What an Acidic Helix and an Arginine Patch Ask of a Binder

The surface that this binder covers is built mostly from helices, and its character is mixed. One helix shows a run of acidic side chains with an exposed phenylalanine among them. Another offers arginines and a histidine. Between them lie glycines and oily side chains, where an aromatic ring can settle. The target is the Abi-like protein from Gammaproteobacteria, possibly one domain of it, and the binder is a minibinder of 90 residues. Every structure and every verdict on binding here is computed, not measured.

Target sequence: MDLEEIKQGLSTEKLETYRQVLSCKSDGELIGVYMAMQSIMSHFFTVVQLLEVTLRNSIHKAASERFDDDEWFRSIPTSEQSKIQVEFAEEQCLDEVGVKYSTDDLVSRLPFGFWVHMLSRSYNNPRDKECNLWQFKFNDCFPNAKEHKVSLNTIFQKLGILNRFRNRLFHHEPAWKGRKTKNRVESIQYLLKIYQEHLDVIYFLSASKRDLIAILGFEEKFIVECNVASLEKFESLLTPEEGSDPKQNNEQKEEVENS
Starting binder sequence: RRRRRDDLDDLQGIIDRLMDFQWNAWYDDFFDYDDDDDDDGSDGDSDFDKDDDRDRRRRRRRFSGITSDYAEILRRFLRLFRRARRRRRR

The two are predicted to dock like this:
Amino acid sequence: MDLEEIKQGLSTEKLETYRQVLSCKSDGELIGVYMAMQSIMSHFFTVVQLLEVTLRNSIHKAASERFDDDEWFRSIPTSEQSKIQVEFAEEQCLDEVGVKYSTDDLVSRLPFGFWVHMLSRSYNNPRDKECNLWQFKFNDCFPNAKEHKVSLNTIFQKLGILNRFRNRLFHHEPAWKGRKTKNRVESIQYLLKIYQEHLDVIYFLSASKRDLIAILGFEEKFIVECNVASLEKFESLLTPEEGSDPKQNNEQKEEVENS
Amino acid sequence: RRRRRDDLDDLQGIIDRLMDFQWNAWYDDFFDYDDDDDDDGSDGDSDFDKDDDRDRRRRRRRFSGITSDYAEILRRFLRLFRRARRRRRR
């Protein structure tokens, strides 16, 4: 296996973040930890997707009811940011579907940041009779927030953090690195926290969808893998010892490769 | 026709990236005052009090929406996208 070829095929700038923050001493450790982090971060796909679809559908339903129009984003005086995003989604619909695109075609093309922006002051001003959504619909959209005394602004701040994480994850940035992360332990703690933040906001939106993630084992699988030992396992597979410790090697591989 | 489709794909990628960049830039500033972030000694002392309310007001002012300069850039790319899409139909 040619570790130098593999390393050269990856982004040098992003690999340096892994080397420095996660304290990788060799190319084997670096590539091992890089791949371990991809495996750990892959667990976020389900919570990111479920959060986005749930948030979108809940807000769209609430706004459709509040403004009595399933195309409310055309009939109310939306913010400049919202207007630009709707116009672009419309252009995408015209290109991909054609002139007979449905409301659902448009709504599904509005990005996560559009829906997060709906929680901003643009839609939460009691003096703005034409655009105030949340004076009327907060409890409908977030039925489980009131019992925990969680405000709209708190949810907005959480969603902003999660949107940034999502953008980094899907642009293949080191999403495991929060601003305070200095080492492997802190990086793992950050990922555990961000995963829990997804679960909390999903719960505020829908207790049943929060339960679904737990019942189907997605949460447990993430918690079991999201630890420093998982980083060390991948490192050891790419940093072969000289065969001086067969117990360690046998425990990891013998049960799987008994064929 | 493939040439016009390639132009649309390029413009879509640019517009998507600009929207993500603007959001991330706001949230990088927003993170400076987030409870989740490091207290850098300029605003995040452990004495949680009325200064936190002032920090929240600063975040609200910064997070007032897309800036007019950035909106103008996005609208220019959106107009280019629309023009390219209409030419493709011919």

The binder is two helices joined by a loop. Helix 1 lays Ile15, Met19, Trp23, Tyr27 and Phe31 along the target's Phe88, Val116, Gly160 and Ile161. Helix 2 points Arg75, Arg82, Arg85 and Arg88 at the target's Glu80, Glu87, Glu91 and Asp95. This start is the first incumbent, and a mutant replaces the incumbent only if it is predicted to bind better.

Does a mutant with glutamine 12 to arginine, aspartate 37 to alanine, arginine 85 to alanine and arginine 88 to alanine confer improved recognition of the target? In the incumbent, Gln12 rests on the target's Phe88 and Asp37 on its Arg179, while Arg85 and Arg88 form salt bridges with the target's Glu91 and Asp95.

Prediction: No, recognition worsens. Arg12 gains a salt bridge with the target's Glu96 and a hydrogen bond to Gln92, but Ala85 and Ala88 give up theirs. Losing two charge pairs for one is a likely reason, though the four mutations came together. The incumbent stays.

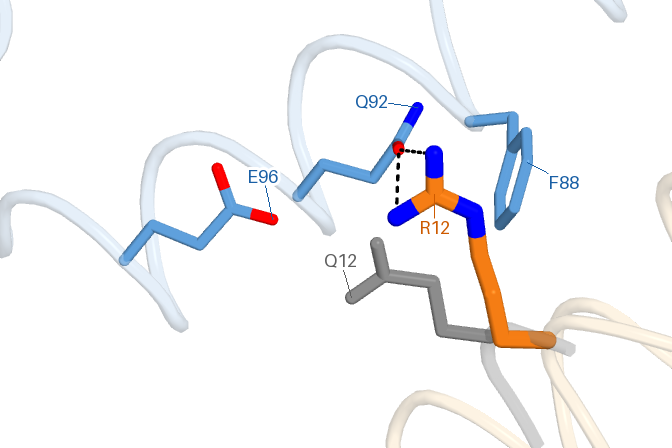
Glutamine 12 to arginine, with the old side chain gray, the new one orange and the target's Phe88, Gln92 and Glu96 blue. Throughout, dashed lines are the polar contacts of just the one model drawn; some don't hold up in repeat predictions, and the text doesn't count them.

Would you keep or drop the mutant with phenylalanine 31 to leucine, aspartate 36 to tyrosine, arginine 60 to tyrosine and arginine 85 to glutamine? Phe31 packs against the target's Ile161, Asp36 and Arg60 only graze the target, and Arg85 pairs with Glu91.

Prediction: Drop it; binding suffers badly. The model no longer settles on a placement, so there are no new contacts to read. Neutral Gln85 cannot form a salt bridge with Glu91, which may contribute, but nothing here separates the four mutations. The incumbent stays.

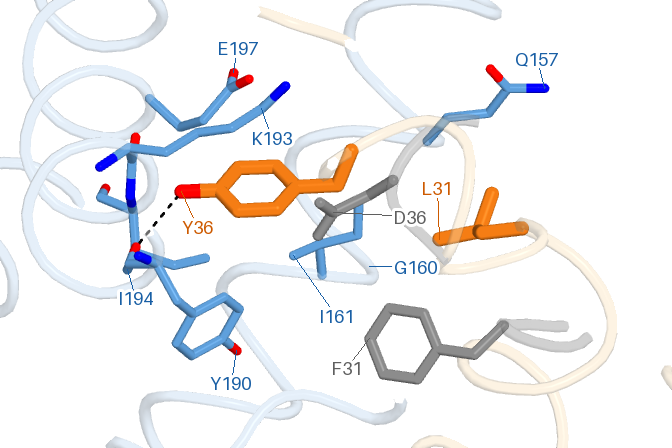
Aspartate 36 to tyrosine and phenylalanine 31 to leucine, near the target's Ile161, Tyr190 and Lys193.

Describe the change in predicted affinity resulting from aspartate 43 to proline with glycine 44 to aspartate. Both residues sit in the loop between the helices, and neither touches the target.

Prediction: Predicted affinity holds about steady. The new residues touch nothing either, which probably explains the small effect. Elsewhere, the binder's Asp28 loses its salt bridge with the target's Arg179. The incumbent stays.

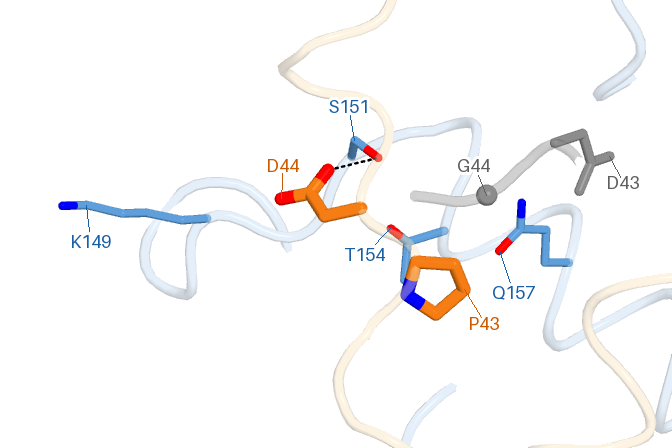
Aspartate 43 to proline and glycine 44 to aspartate, with the old binder laid onto the new pose and the target's Lys149, Ser151, Thr154 and Gln157 drawn.

I need a binder at least as good as the incumbent. Does the mutant with phenylalanine 31 to leucine and arginine 85 to tyrosine clear that bar? Phe31 again starts on the target's Ile161, and Arg85 starts paired with Glu91 while also packing on Leu94 and Asp95.

Prediction: No, it falls far short. The modelled complex has no dependable arrangement. Tyrosine carries no positive charge to offer Glu91, a plausible part of the loss, but the leucine may share the blame. The incumbent stays.

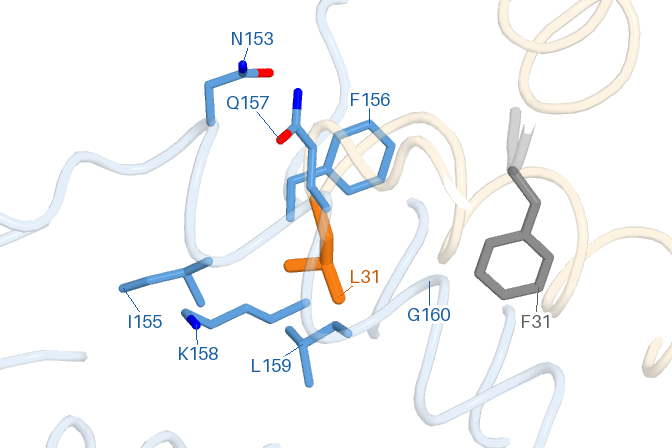
Phenylalanine 31 to leucine, laid onto the earlier design's pose near the target's Phe156, Gln157 and Gly160.

Predict the direction in which arginine 56 to leucine with arginine 85 to lysine shifts affinity for the target. Arg56, on helix 2, makes no steady contact; Arg85 has its salt bridge with Glu91.

Prediction: Downward; affinity likely drops sharply. Again the placement is too uncertain to read. Lysine keeps the positive charge, so loss of charge at 85 cannot be the explanation, and the contacts do not say what is. The incumbent stays.

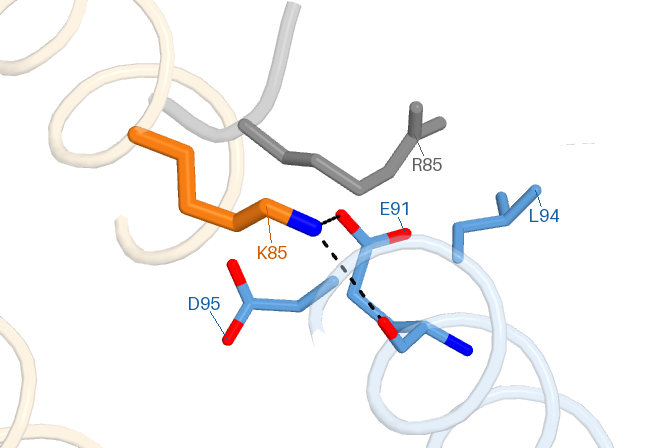
Arginine 85 to lysine, beside the target's Glu91, Leu94 and Asp95.

Does a mutant with arginine 60 to valine, leucine 78 to phenylalanine, phenylalanine 81 to methionine and arginine 82 to phenylalanine confer improved recognition? Arg60 merely brushes the target. Leu78 and Phe81 both pack on the target's Phe88 and Glu91, and Arg82 forms a salt bridge with that same Glu91.

Prediction: No, recognition worsens greatly, and the binder's position becomes unclear. Phe82 is uncharged and cannot answer Glu91, one possible reason among four simultaneous mutations. The incumbent stays.

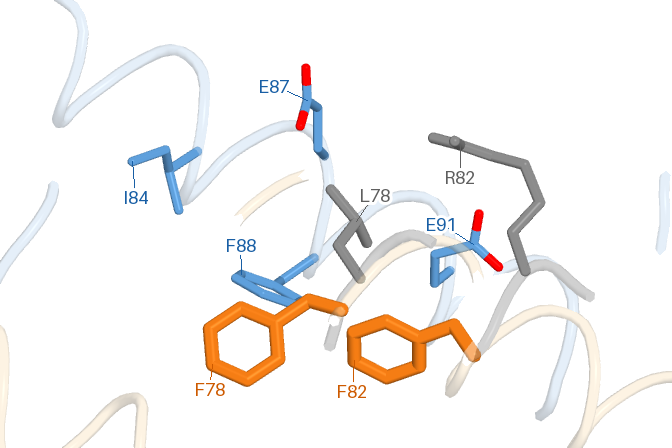
Leucine 78 to phenylalanine and arginine 82 to phenylalanine, facing the target's Ile84, Glu87, Phe88 and Glu91.

Would you keep or drop the mutant with aspartate 40 to isoleucine and alanine 71 to leucine? Asp40, late in helix 1, touches nothing on the target. Ala71, on helix 2, comes only lightly against the target's Glu80 and Ile84.

Prediction: Keep it; binding improves. Leu71 now packs on Ile84, while Ile40 still touches nothing. The pose shifts: the binder's Trp23 gains a hydrogen bond to the backbone of the target's Gly113 and Gln22 one to Gln81, though Asp28 loses Arg179. A larger oily side chain meeting Ile84 is a likely reason, not an isolated one. Both mutations carry forward in the new incumbent.

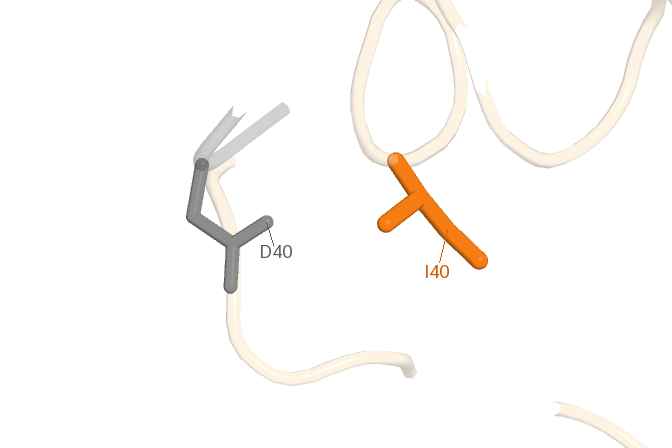
Aspartate 40 to isoleucine, with the old binder laid onto the new pose and no target residue close enough to be drawn.

Describe the change in predicted affinity resulting from serine 42 to aspartate with phenylalanine 81 to tyrosine. Ser42 is a loop residue without target contacts; Phe81 packs on the target's Phe88 and Glu91.

Prediction: Predicted affinity holds about steady. Tyr81 keeps both contacts, probably because it keeps an aromatic ring, and Asp42 touches nothing. Around them, Arg17 gains a salt bridge with the target's Glu173, while Tyr33 loses its backbone hydrogen bond to Arg179. The incumbent stays.

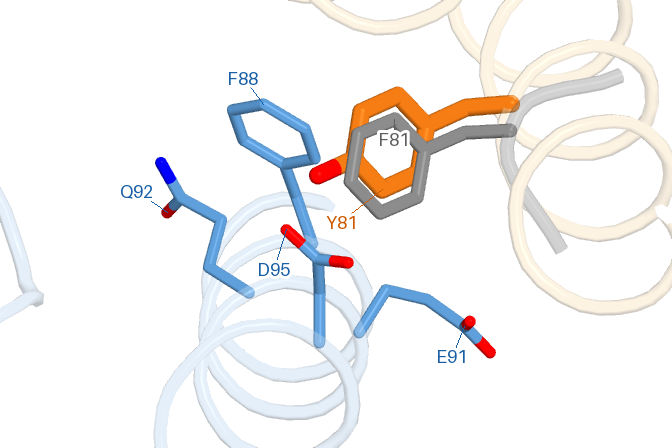
Phenylalanine 81 to tyrosine, near the target's Phe88, Glu91, Gln92 and Asp95.

I need a binder that at least equals the incumbent. Does the mutant with arginine 17 to tyrosine and aspartate 34 to alanine manage it? Both residues are on helix 1 and touch the target lightly, Arg17 at His171 and Asp34 at Arg179.

Prediction: No, it falls far short. Neither new residue makes steady contact. The pose shifts, and the hydrogen bonds from Gln22 to the target's Gln81 and from Trp23 to Gly113 disappear. Those losses may matter, but the contacts do not explain why two light touches should cost so much. The incumbent stays.

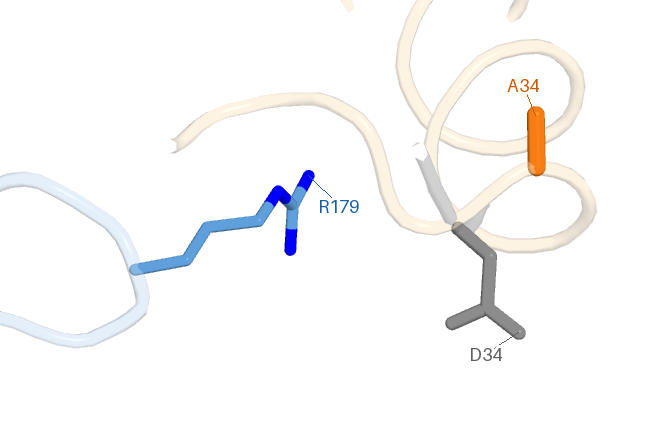
Aspartate 34 to alanine, near the target's Arg179.

Predict the direction in which aspartate 20 to glutamate, tyrosine 33 to threonine, arginine 75 to glutamine and phenylalanine 81 to asparagine together shift affinity. Asp20 hydrogen-bonds to the target's His171, Tyr33 uses its backbone to reach Arg179, Arg75 pairs with Glu80, and Phe81 packs on Phe88.

Prediction: Downward; affinity likely drops a long way, with no trustworthy pose left. A small polar asparagine is a poor partner for Phe88, which may be part of it, but four mutations share the result. The incumbent stays.

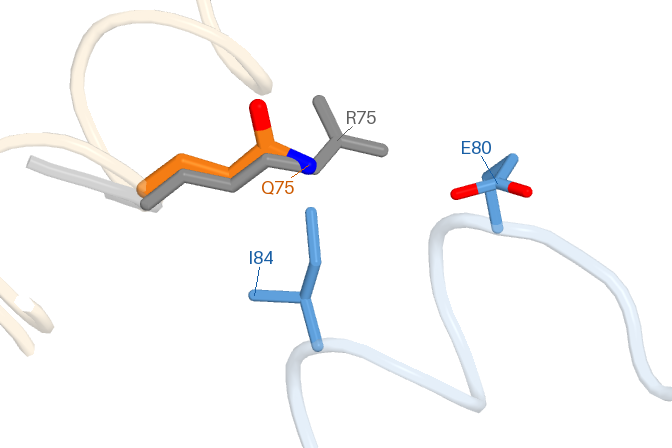
Arginine 75 to glutamine, beside the target's Glu80 and Ile84.

Does a mutant with methionine 19 to phenylalanine, tryptophan 23 to serine, tryptophan 26 to tyrosine and tyrosine 27 to phenylalanine confer improved recognition? All four lie on the contact face of helix 1. Met19 packs on the target's Phe88, Trp23 on Val116 and Gly160, Trp26 on His117 and Phe156, and Tyr27 on Gly160, with a hydrogen bond to the backbone of Gln157.

Prediction: No, recognition worsens greatly. Phe19 still packs on Phe88, and Tyr26 even gains a hydrogen bond to Ser120. Ser23, however, only skims the surface, and Phe27 has no steady contact. Serine is probably too small to replace tryptophan here, though its share cannot be isolated. The incumbent stays.

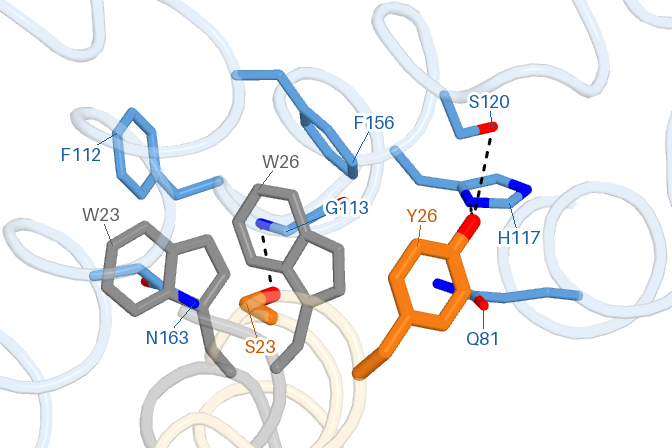
Tryptophan 23 to serine and tryptophan 26 to tyrosine, with the old binder laid onto the new pose near the target's Gly113, His117, Ser120 and Phe156.

Would you keep or drop the mutant with asparagine 24 to glutamate, phenylalanine 30 to glutamate, glycine 44 to aspartate and phenylalanine 81 to tyrosine? Asn24 packs on the target's Arg164, Phe30 on Arg121 and Phe156, and Phe81 on Phe88 and Glu91. Gly44, in the loop, touches nothing.

Prediction: Keep it; binding improves. Glu24 forms salt bridges with Arg164 and Arg168 and a hydrogen bond to Asn167. Glu30 keeps Phe156 but not Arg121, Tyr81 keeps its contacts, and Asp44 has none. A negative charge between two arginines is the likeliest reason, though the mutations arrived together. All four join the new incumbent.

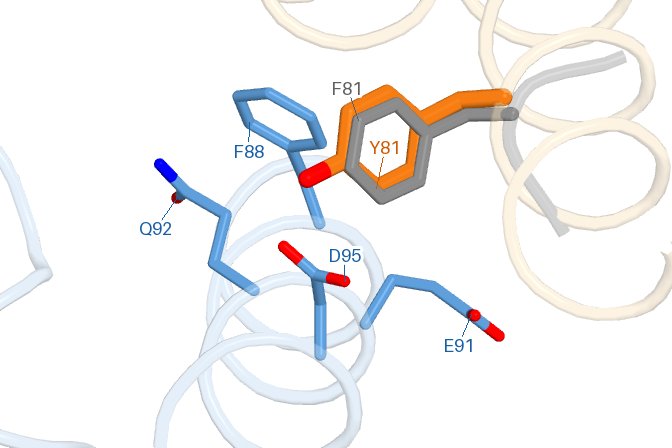
Phenylalanine 81 to tyrosine, near the target's Phe88, Glu91, Gln92 and Asp95.

Describe the change in predicted affinity resulting from isoleucine 15 to glutamate, arginine 17 to histidine, methionine 19 to glutamine and tyrosine 27 to leucine. Ile15 and Met19 pack on the target's Phe88, Arg17 pairs with Glu173, and Tyr27 packs on Phe156 and Gly160 and hydrogen-bonds to the backbone of Gln157.

Prediction: Predicted affinity falls steeply, and the complex loses any reliable pose. Charged Glu15 and polar Gln19 likely suit Phe88 poorly, but no single mutation can be held responsible. The incumbent stays.

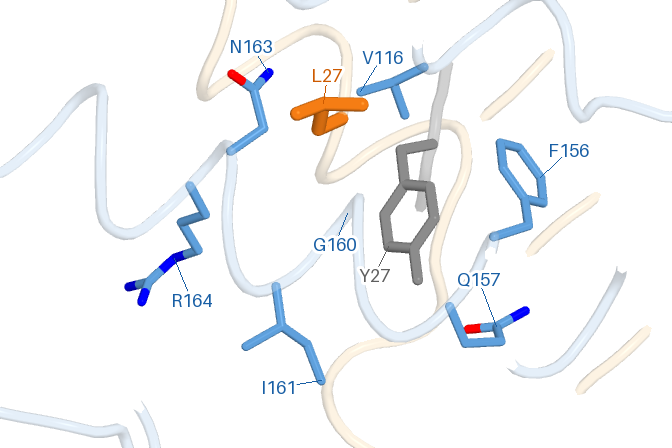
Tyrosine 27 to leucine, near the target's Phe156, Gln157, Gly160 and Ile161.

I need a binder no worse than the incumbent. Does the mutant with tryptophan 23 to methionine and aspartate 43 to proline qualify? Trp23 packs on the target's Gly113, Val116, Gly160 and Asn163 and hydrogen-bonds to the backbone of Gly113. Asp43 touches nothing.

Prediction: No, it falls short. Met23 packs only on His117, and Glu24 loses its salt bridge with Arg168. Methionine lacks tryptophan's broad aromatic surface, a likely reason, since Pro43 still touches nothing. The incumbent stays.

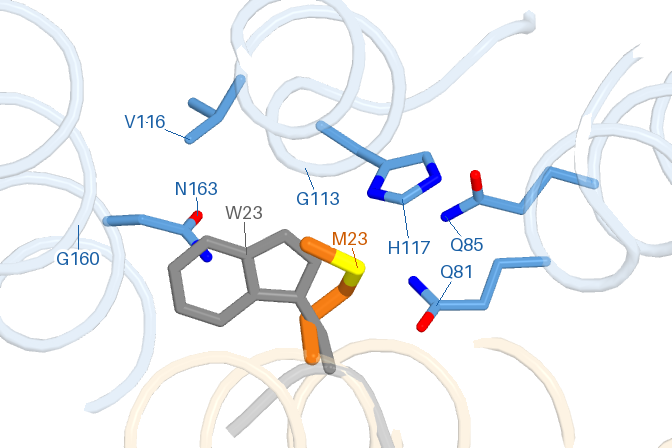
Tryptophan 23 to methionine, near the target's Gly113, Val116, His117, Gly160 and Asn163.

Predict the direction in which methionine 19 to leucine with serine 46 to aspartate shifts affinity. Met19 packs on the target's Gln85 and Phe88; Ser46 is in the loop, clear of the target.

Prediction: Neither direction; affinity is likely about unchanged. Leu19 keeps both contacts, as one might expect of another oily side chain, and Asp46 makes none. Leu71 does let go of the target's Gln81 as the pose shifts. The incumbent stays.

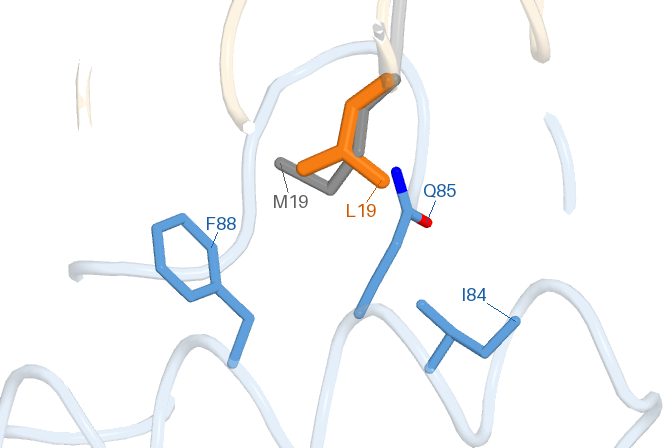
Methionine 19 to leucine, against the target's Ile84, Gln85 and Phe88.

Does a mutant with methionine 19 to tyrosine, glutamate 24 to glutamine, leucine 71 to serine and arginine 85 to asparagine confer improved recognition? Met19 packs on the target's Phe88, Glu24 bridges Arg164 and Arg168, Leu71 packs on Ile84, and Arg85 pairs with Glu91.

Prediction: No, recognition worsens. Tyr19 hydrogen-bonds to the backbone of Phe114 but leaves Phe88. Gln24 only packs on Arg164, Ser71 barely reaches the surface, and Asn85 exchanges its salt bridge for hydrogen bonds to Glu91. Lost charge pairing at 24 and 85 is a plausible reason, not a proven one. The incumbent stays.

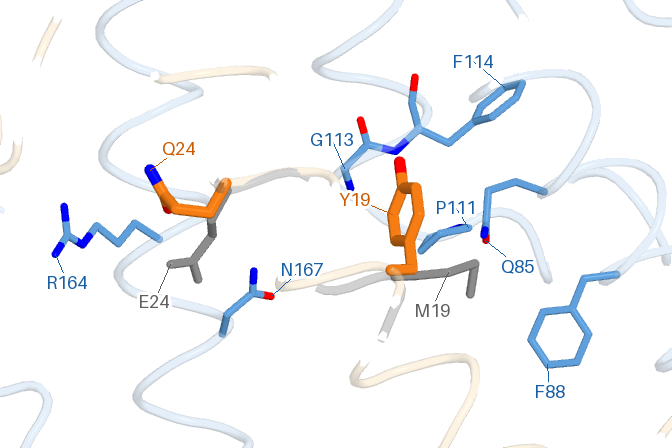
Methionine 19 to tyrosine and glutamate 24 to glutamine, near the target's Gln85, Phe88, Pro111, Phe114 and Arg164.

The best design overall is therefore the incumbent that carries aspartate 40 to isoleucine, alanine 71 to leucine, asparagine 24 to glutamate, phenylalanine 30 to glutamate, glycine 44 to aspartate and phenylalanine 81 to tyrosine. It is predicted to bind far better than the start.

Final binder sequence: RRRRRDDLDDLQGIIDRLMDFQWEAWYDDEFDYDDDDDDIGSDDDSDFDKDDDRDRRRRRRRFSGITSDYLEILRRFLRLYRRARRRRRR

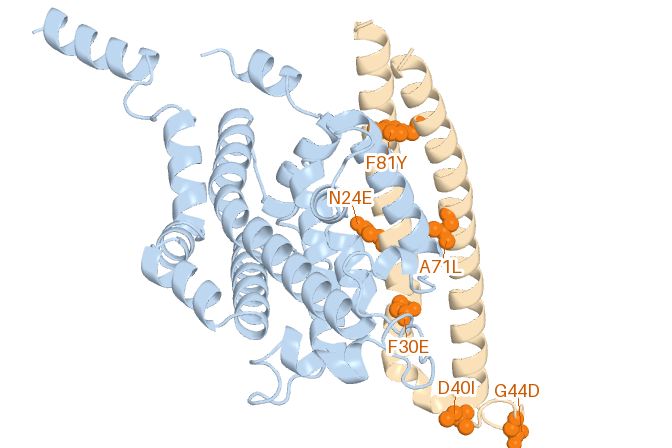
The whole final complex, with the target pale blue, the binder pale orange and the side chains that differ from the start shown as orange spheres.

What does this target want from a binder? On helix 1, the predictions favor oily side chains at 15 and 19 facing the target's Phe88; at 19, methionine and leucine look interchangeable. They favor tryptophan at 23 and tyrosine at 27, where every replacement tried sits in a losing mutant. Position 24 appears to suit glutamate, between Arg164 and Arg168.

On helix 2, the predictions favor leucine at 71 against Ile84, and an aromatic ring at 81, phenylalanine or tyrosine, against Phe88. Arginines at 75, 82, 85 and 88 match the target's acidic helix. Every substitution at 85, even lysine, belongs to a losing mutant, but always in company, so that warning is suggestive only.

What should be avoided? Small or polar side chains at 19, 23 and 81 look risky, as does removing the positive charges of helix 2. The loop from 42 to 46 stays clear of the target and appears tolerant, so changes there are unlikely to gain much by contact alone.